The starting design is a 73-residue minibinder with three helices, set against an SRPBCC family protein from Alphaproteobacteria.

Target sequence: MNEFATLLEPGTVRLERMLPASIDTVWLYLTDSEKRGTWLGRGEMELHLGGKVEHLFDHATLSATPEDVPEKYKKYDCTTELLGTITAIDPPRLLAYTWNEGEAPDSEVMFELEPKGDMTLLTITHRKLPNRETIIGVSAGWHVHVGIMIQVLEGKNPPPFWGAFMPMEAEYEKRLP

Starting binder sequence: GRRLGYYEFIYAAAPALAELREALEENPDYREEDLPALVDAIVERYRDKYEPEGMDLDRLRRRLRRVAERALR

This is the structural model for those sequences.
């Protein structure tokens, strides 16, 4: 399985990962504020078509291991947020919502889950990404965030976010056209 | 010209977002028609800090506007 996100078409990236948990557990980690907060961002999610999505990000708290924030982000060491609106939902297999960060049009992320024995295949498809730097950042972000989710699902302390993210961003800059 | 990377933008915008939320909290009488002026005032307050760093001010304005609209609902 290729662990790297790939560009499927202009503005669309897809990442696939085998997760060490049942589909119902993975669904909980996508939809519950506290569980999602362990690997992505906490926040409310109204689980119906047109429902509100909130993610409150605090990347420095995803690992118990302290880290020095890289200089380029150090002056910005604040929490931040995502707002979205659910565009598709079919529990426990499908969740999609807009990614409202000020782009026009908004991008959209889709999570698809498929049971594979005791594990779950997660497919993330993020579309309507407007430019290369966003595609690079979003791809690296999902790569690292899902890596953190895997560690959390295994009962481990994940690595500090920025230390994992910076090399991954550089890797995607090389890999993506 | 140079642009902020995706994560740089997200985190650079955080102080302006915090200011927006504080303004909305302090004045619960804000209505949707008041939001363009509120957002523009915040963007102008941060312009001198953000523009030299390559911040996309139109994207910032849209992001602030969406947060404000969601907060009124």

Every structure and outcome here is a computational prediction, and none comes from an experiment.

The binder's first helix lays Y6, Y7, I10 and Y11 against a partly aromatic surface that includes the target's H59, Y73, T80, V138 and W162. From the second helix, E53 reaches the target's K75 and Y76. The third presents a row of arginines to the acidic loop from E101 to D106 and a nearby strand. Each new design is built from and compared with the reference, the best design so far. All changes are to the binder.

## Design 1: V67→I

Relative to the starting design, V67→I is predicted to bind about the same. In the third helix, V67 rests against the target's L83. The longer isoleucine keeps that contact and also reaches E81, but elsewhere the binder's Y6 loses touch with G137 and its R59 gives up a hydrogen bond to the E101 backbone. The small gains and losses may cancel, and valine stays.

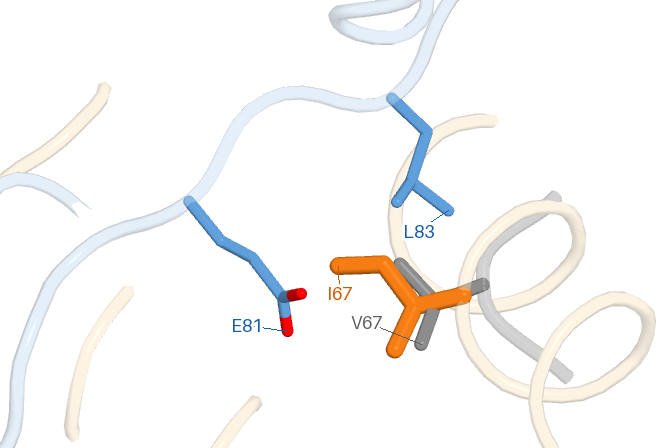
V67→I beside the target's E81 and L83, with the old side chain gray, the new one orange and target residues blue. Throughout, dashed lines are the polar contacts of just the one model drawn; the text follows the consensus of the predictions, so the two can differ.

## Design 2: Y6→F, F9→W, A12→P

Three changes are made to the first helix: Y6→F, F9→W and A12→P. The predicted outcome is a large decline, with no reliable placement of the binder. Phenylalanine lacks the hydroxyl with which Y6 can hydrogen-bond to the target's W99 and E101. Tryptophan adds bulk where F9 only grazes E101, and proline may distort the helix where A12 meets Y76. Any of these could be responsible, and none is kept.

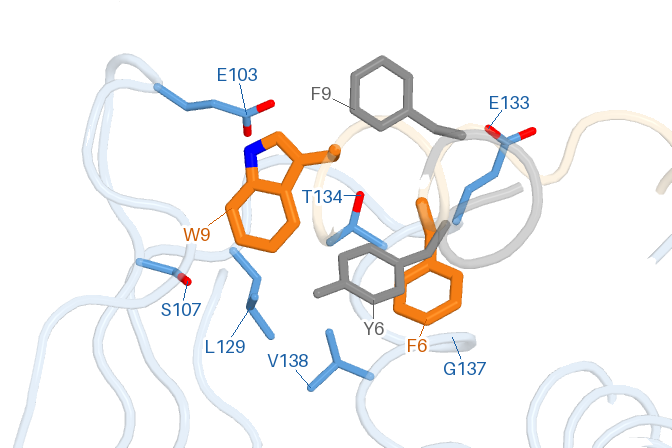
Y6→F and F9→W, shown with target residues including E133, T134, G137 and V138.

## Design 3: A14→L

Should A14→L be made, recognition of the target is expected to deteriorate sharply. A14 sits on the first helix against the target's loop residue C78, and with leucine there, no convincing complex forms. The helix probably passes too close to this loop for a large side chain, so alanine stays.

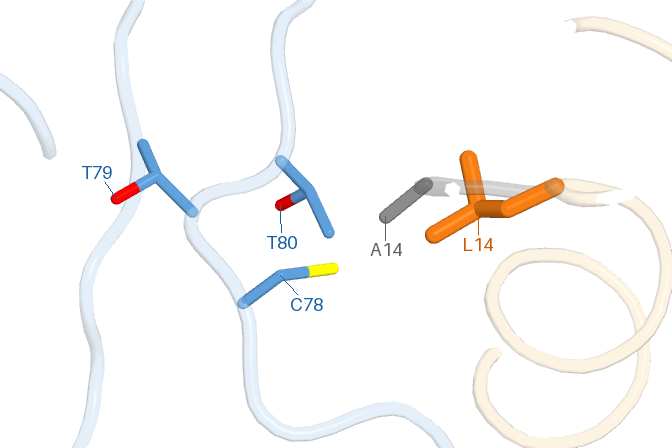
A14→L next to the target's C78, T79 and T80.

## Design 4: Y11→F, R59→F

Compared with the reference, Y11→F with R59→F is predicted to bind far worse, and the binder's position becomes uncertain. Y11 hydrogen-bonds to the target's H59 while nestling among C78, T80 and W162. R59, on the third helix, forms salt bridges with E101 and E103. Phenylalanine can supply neither the hydroxyl nor the charge, so either loss could explain the result. Both changes are dropped.

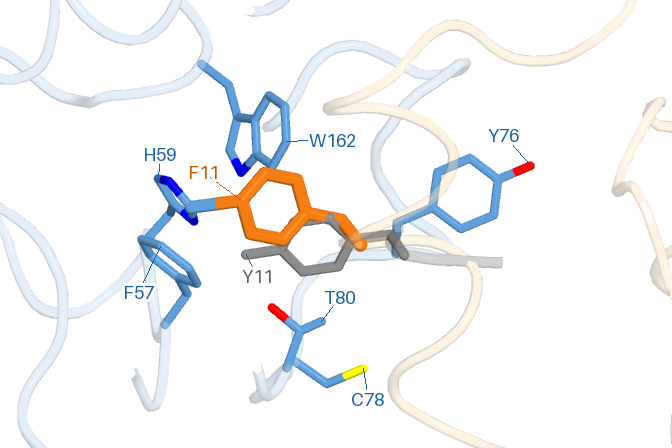
Y11→F among target residues including H59, C78, T80 and W162.

## Design 5: A16→P

The next change is A16→P, in the first helix, and the predicted outcome is an improvement. Neither residue makes a lasting contact with the target. Elsewhere, the binder's Y50 comes to rest on the target's Y76, while its R3 no longer lies against E133. A second proline beside P15 may adjust the helix's path, though the contacts do not establish a cause. This design becomes the reference.

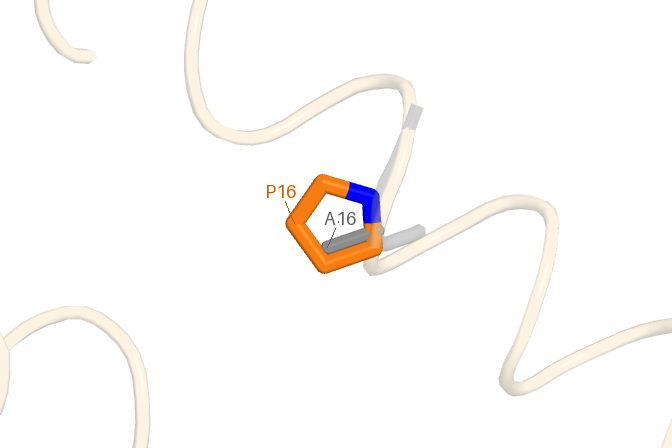
A16→P, with no target residue near enough to be drawn.

## Design 6: I10→Q, R70→Y

With I10→Q and R70→Y, recognition is expected to continue about unaltered. I10 lies against the target's T80 and makes a backbone hydrogen bond to it, whereas glutamine only brushes the area. In the third helix, tyrosine keeps R70's contacts with K52, L83 and G84, trading a hydrogen bond to T85 for one to the V53 backbone. The binder's R59 also loses its salt bridge to E101. Both positions may be tolerant, or the effects may offset, and neither change is kept.

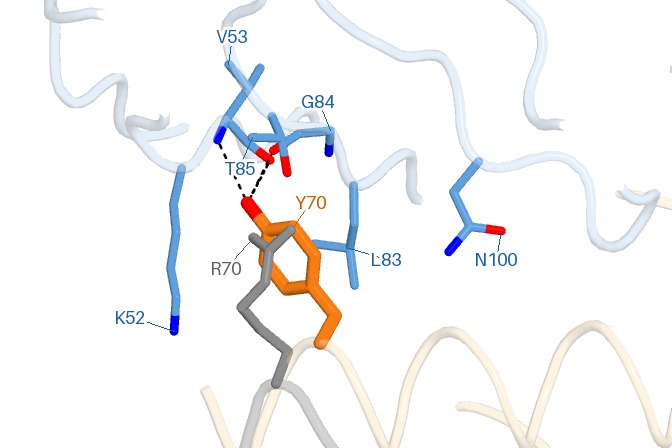
R70→Y near the target's K52, V53, L83, G84 and T85.

## Design 7: A18→K

Against the reference, A18→K is predicted to bind about as well. Neither alanine nor lysine at this first-helix position holds on to the target in this design. Other contacts shuffle: the binder's R59 gains a hydrogen bond to T134, and its Y6 loses one to E101. The added charge appears to have no partner, and the reference stands.

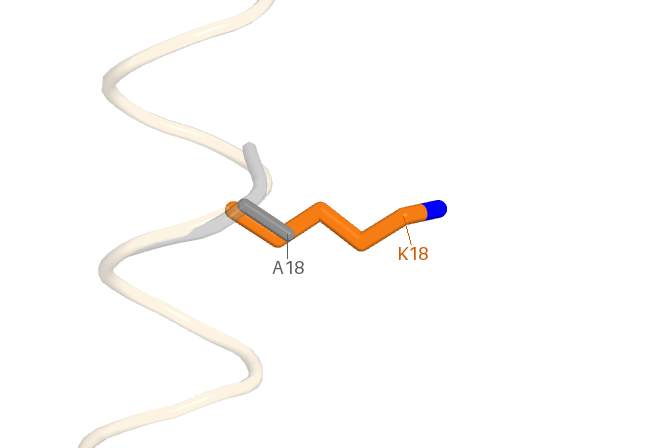
A18→K, with no target residue within drawing range.

## Design 8: P15→I

Another change is made to the first helix, P15→I, and the computed outcome is a decline. P15 lies against the target's Y76, while isoleucine only skims Y76 and C78. The binder also loses I10's backbone hydrogen bond to T80 and R59's salt bridge to E101. Proline may provide both a compact contact and a helix shape that positions its neighbors, and it stays.

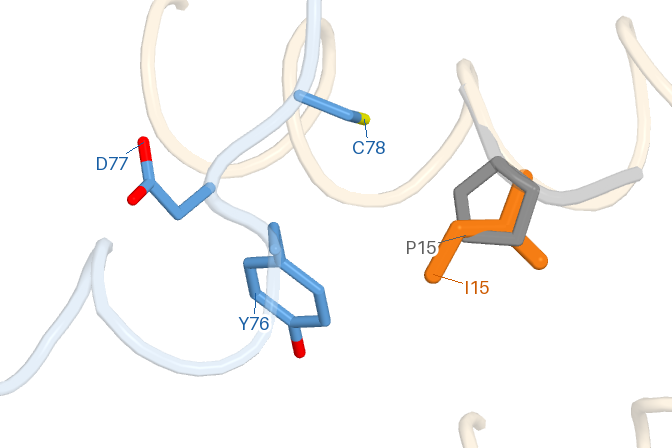
P15→I beside the target's Y76, D77 and C78.

## Design 9: A14→H, L17→H, R66→S

Should A14→H, L17→H and R66→S be made, recognition is predicted to fall steeply, leaving no dependable binding position. In the reference, A14 lightly meets the target's D77, T79 and T80, and L17 grazes E81. R66 forms a salt bridge with D106 that serine cannot replace. Crowding at position 14 would fit the leucine result, but the changes cannot be separated, and all are discarded.

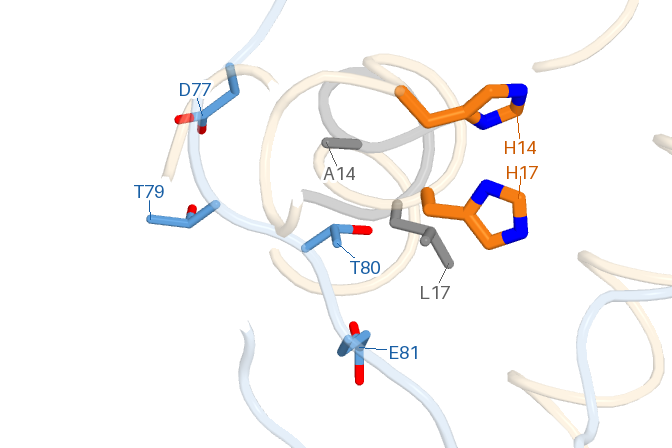
A14→H and L17→H, overlaid on the reference pose near the target's D77, T79, T80 and E81.

## Design 10: Y7→Q, Y11→W, L17→F

Relative to the reference, the design with Y7→Q, Y11→W and L17→F is predicted to bind far worse, without settling into a credible complex. Y7 fills a largely aromatic pocket lined by the target's H59, Y73, G141, F161, W162 and F165, which flexible, polar glutamine probably suits poorly. Tryptophan may be too large for Y11's place beside H59, and phenylalanine adds bulk near E81. None is retained.

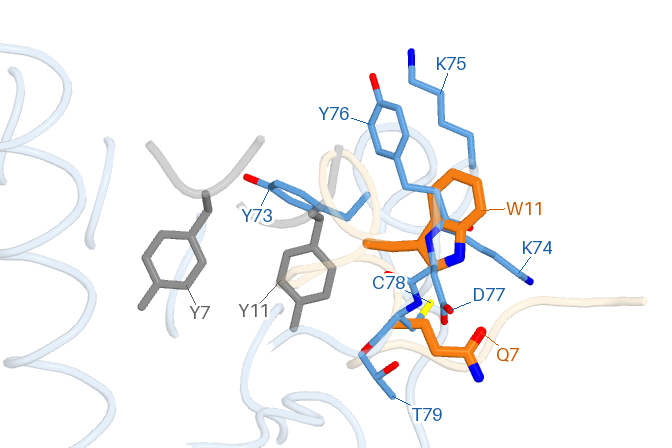
Y11→W and Y7→Q, overlaid on the reference pose beside target residues Y73 to T79.

## Design 11: E8→V, L17→S

Two changes are made, E8→V and L17→S, and the predicted outcome is a large decline. No trustworthy pose emerges. E8 lies along the target's K72 and Y73, while L17 has only a faint contact with E81, so the contacts hardly explain a drop this size. Valine and serine both favor helices less than the residues they replace, which may weaken the first helix. The reference is unchanged.

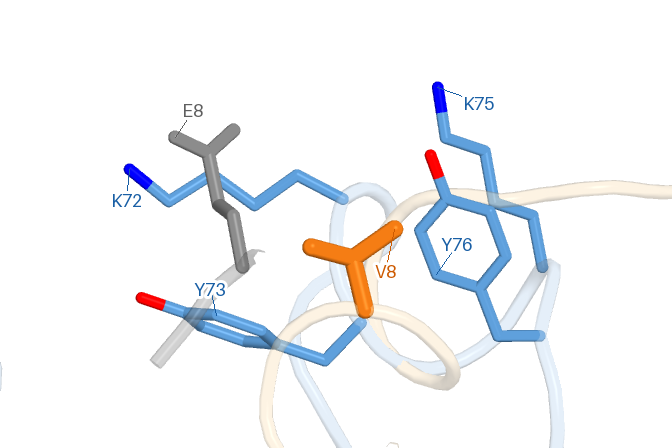
E8→V, overlaid on the reference pose near the target's K72, Y73, K75 and Y76.

## Design 12: I10→L, A13→S, R73→K

With I10→L, A13→S and R73→K, recognition is expected to improve. Leucine keeps I10's contacts with the target's T80 and also reaches F57, a suitable hydrophobic partner. Serine brushes T80, which A13 does not, and at the binder's tail lysine grazes K52 just as arginine does. The binder's Y11 gains a hydrogen bond to the H59 backbone, and its L17 settles against E81. Leucine is a plausible contributor, but is not tested alone. All three changes enter the reference.

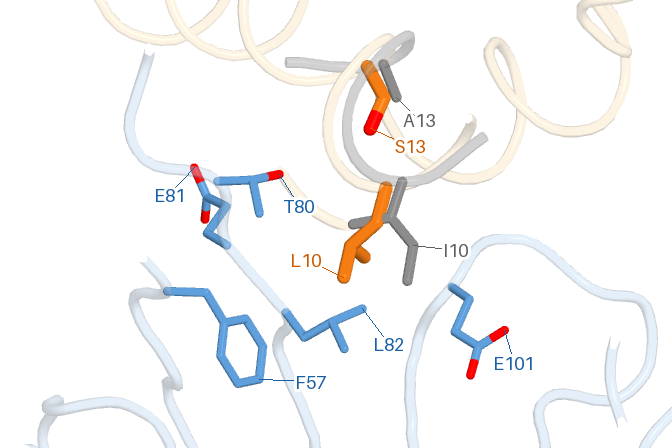
I10→L and A13→S near the target's F57, T80, E81, L82 and E101.

## Design 13: Y7→F, A12→R, R63→V

Compared with the new reference, Y7→F, A12→R and R63→V together are predicted to bind far worse. The binder sits differently, with F7 moving from Y7's pocket toward the target's W99, H126 and W142. R12 pairs with E133, whereas A12 touches Y76, and V63 meets W162 in place of R63's hydrogen bond to the E81 backbone. The binder's Y6 also loses its hydrogen bonds to W99 and E101. The new contacts apparently cannot replace the old arrangement, and the changes are set aside.

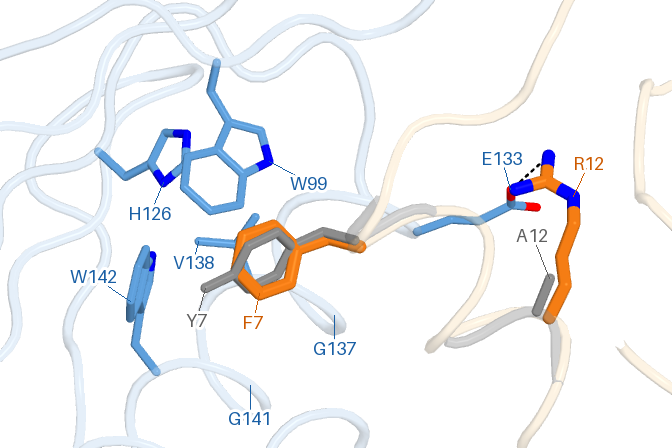
Y7→F and A12→R, with the old binder overlaid on the new pose near target residues including W99, H126, E133 and W142.

## Design 14: Y7→E, E8→L, R21→Q

The first helix receives Y7→E, E8→L and R21→Q. The computed outcome is a steep decline, and the binder cannot be placed with confidence. Burying glutamate in Y7's aromatic pocket would probably be costly. Leucine removes a negative charge beside the target's K72, and glutamine cannot reproduce R21's salt bridge with E81. Each could contribute, and none is carried forward.

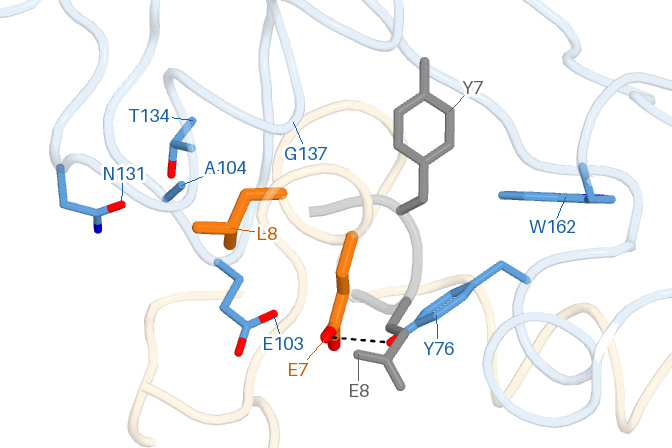
Y7→E and E8→L, shown with target residues including Y76, T134, G137 and W162.

## Design 15: Y7→G

Should Y7→G be made, recognition is predicted to deteriorate greatly, with no well-defined complex remaining. Glycine offers nothing to fill the space among the target's H59, Y73, F161, W162 and F165, and it also loosens helices. Because this change comes alone, it is the clearest evidence that Y7 matters. Tyrosine stays.

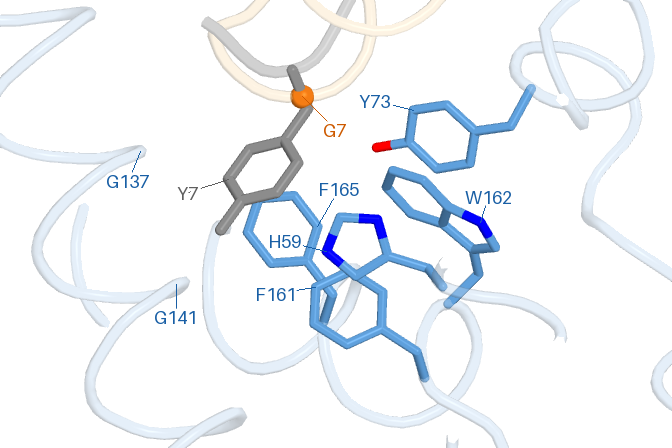
Y7→G among target residues including H59, Y73, F161, W162 and F165.

## Design 16: Y6→R, R63→E, R66→E

Against the reference, Y6→R with R63→E and R66→E is predicted to bind far worse, and the modelled placement is unreliable. Arginine removes the ring that Y6 rests on the target's T134, G137 and V138. In the third helix, R63 lies against E101 and R66 pairs with D106, so glutamates there would probably be repelled. The individual effects are unknown, and all three changes are dropped.

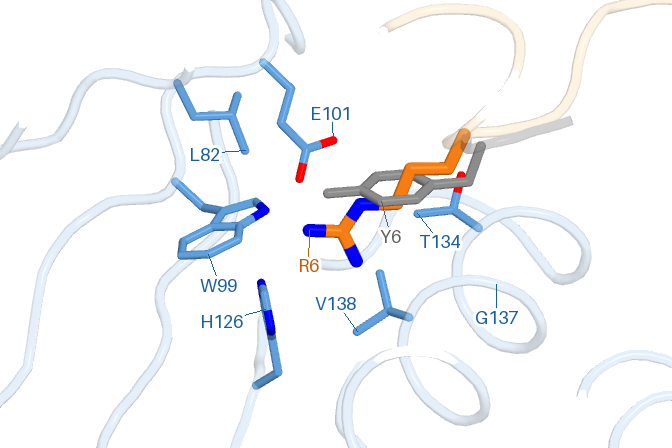
Y6→R, overlaid on the reference pose near target residues including W99, E101, T134 and V138.

## Design 17: L17→I, A18→K

Two neighboring changes are made, L17→I and A18→K, and the predicted outcome is an improvement. Isoleucine keeps leucine's contact with the target's E81. Where A18 makes no lasting contact, lysine now forms a salt bridge with D77 and a hydrogen bond to T79. The binder's Y11 settles against D77, C78 and T79, giving up Y76 and its bond to the H59 backbone. A18→K alone made no clear difference in design 7, so its new contacts may depend on I17 or on the changes from design 12. Both changes are kept.

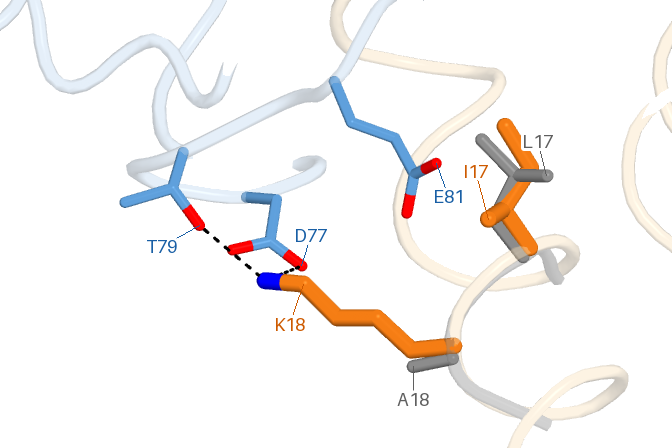
A18→K and L17→I beside the target's D77, T79 and E81.

## What the target wants

Design 17 is the best overall, with a confidently modelled interface and far better predicted binding than the start. It carries I10→L, A13→S, A16→P, L17→I, A18→K and R73→K.

Final binder sequence: GRRLGYYEFLYASAPPIKELREALEENPDYREEDLPALVDAIVERYRDKYEPEGMDLDRLRRRLRRVAERALK

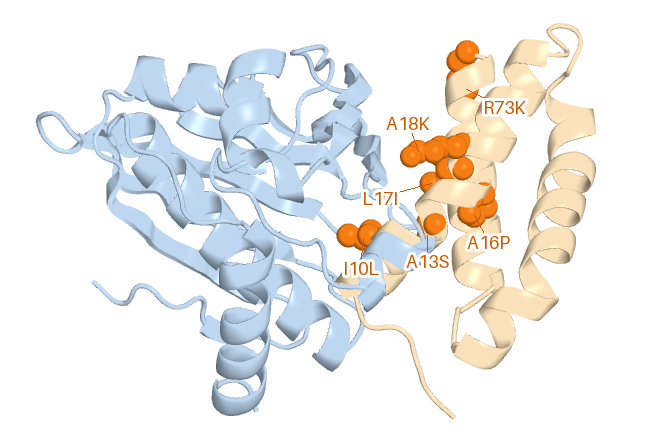
The final complex, with the target pale blue, the binder pale orange and the changed side chains as orange spheres.

The predictions favor a first helix anchored by tyrosines. Y7 fills the target's aromatic pocket around Y73 and W162, Y6 hydrogen-bonds to W99 and E101, and Y11 to H59. Every design replacing one of them is predicted to bind far worse, although only Y7 is tested alone.

Along the target's stretch from Y76 to E81, the predictions favor a small residue at binder position 14 and proline at 15, with another proline at 16 helping indirectly. They also favor the combination of leucine at 10, isoleucine at 17 and lysine at 18, where the positive charge can meet D77, as R21 meets E81.

On the third helix, they favor keeping R59, R62, R63 and R66 facing the acidic loop from E101 to D106, though none is changed alone. Positions 67 and 70 appear more forgiving. The changes to avoid, by these predictions, are bulk at position 14, loss of the anchoring tyrosines and, less certainly, negative charge opposite that loop.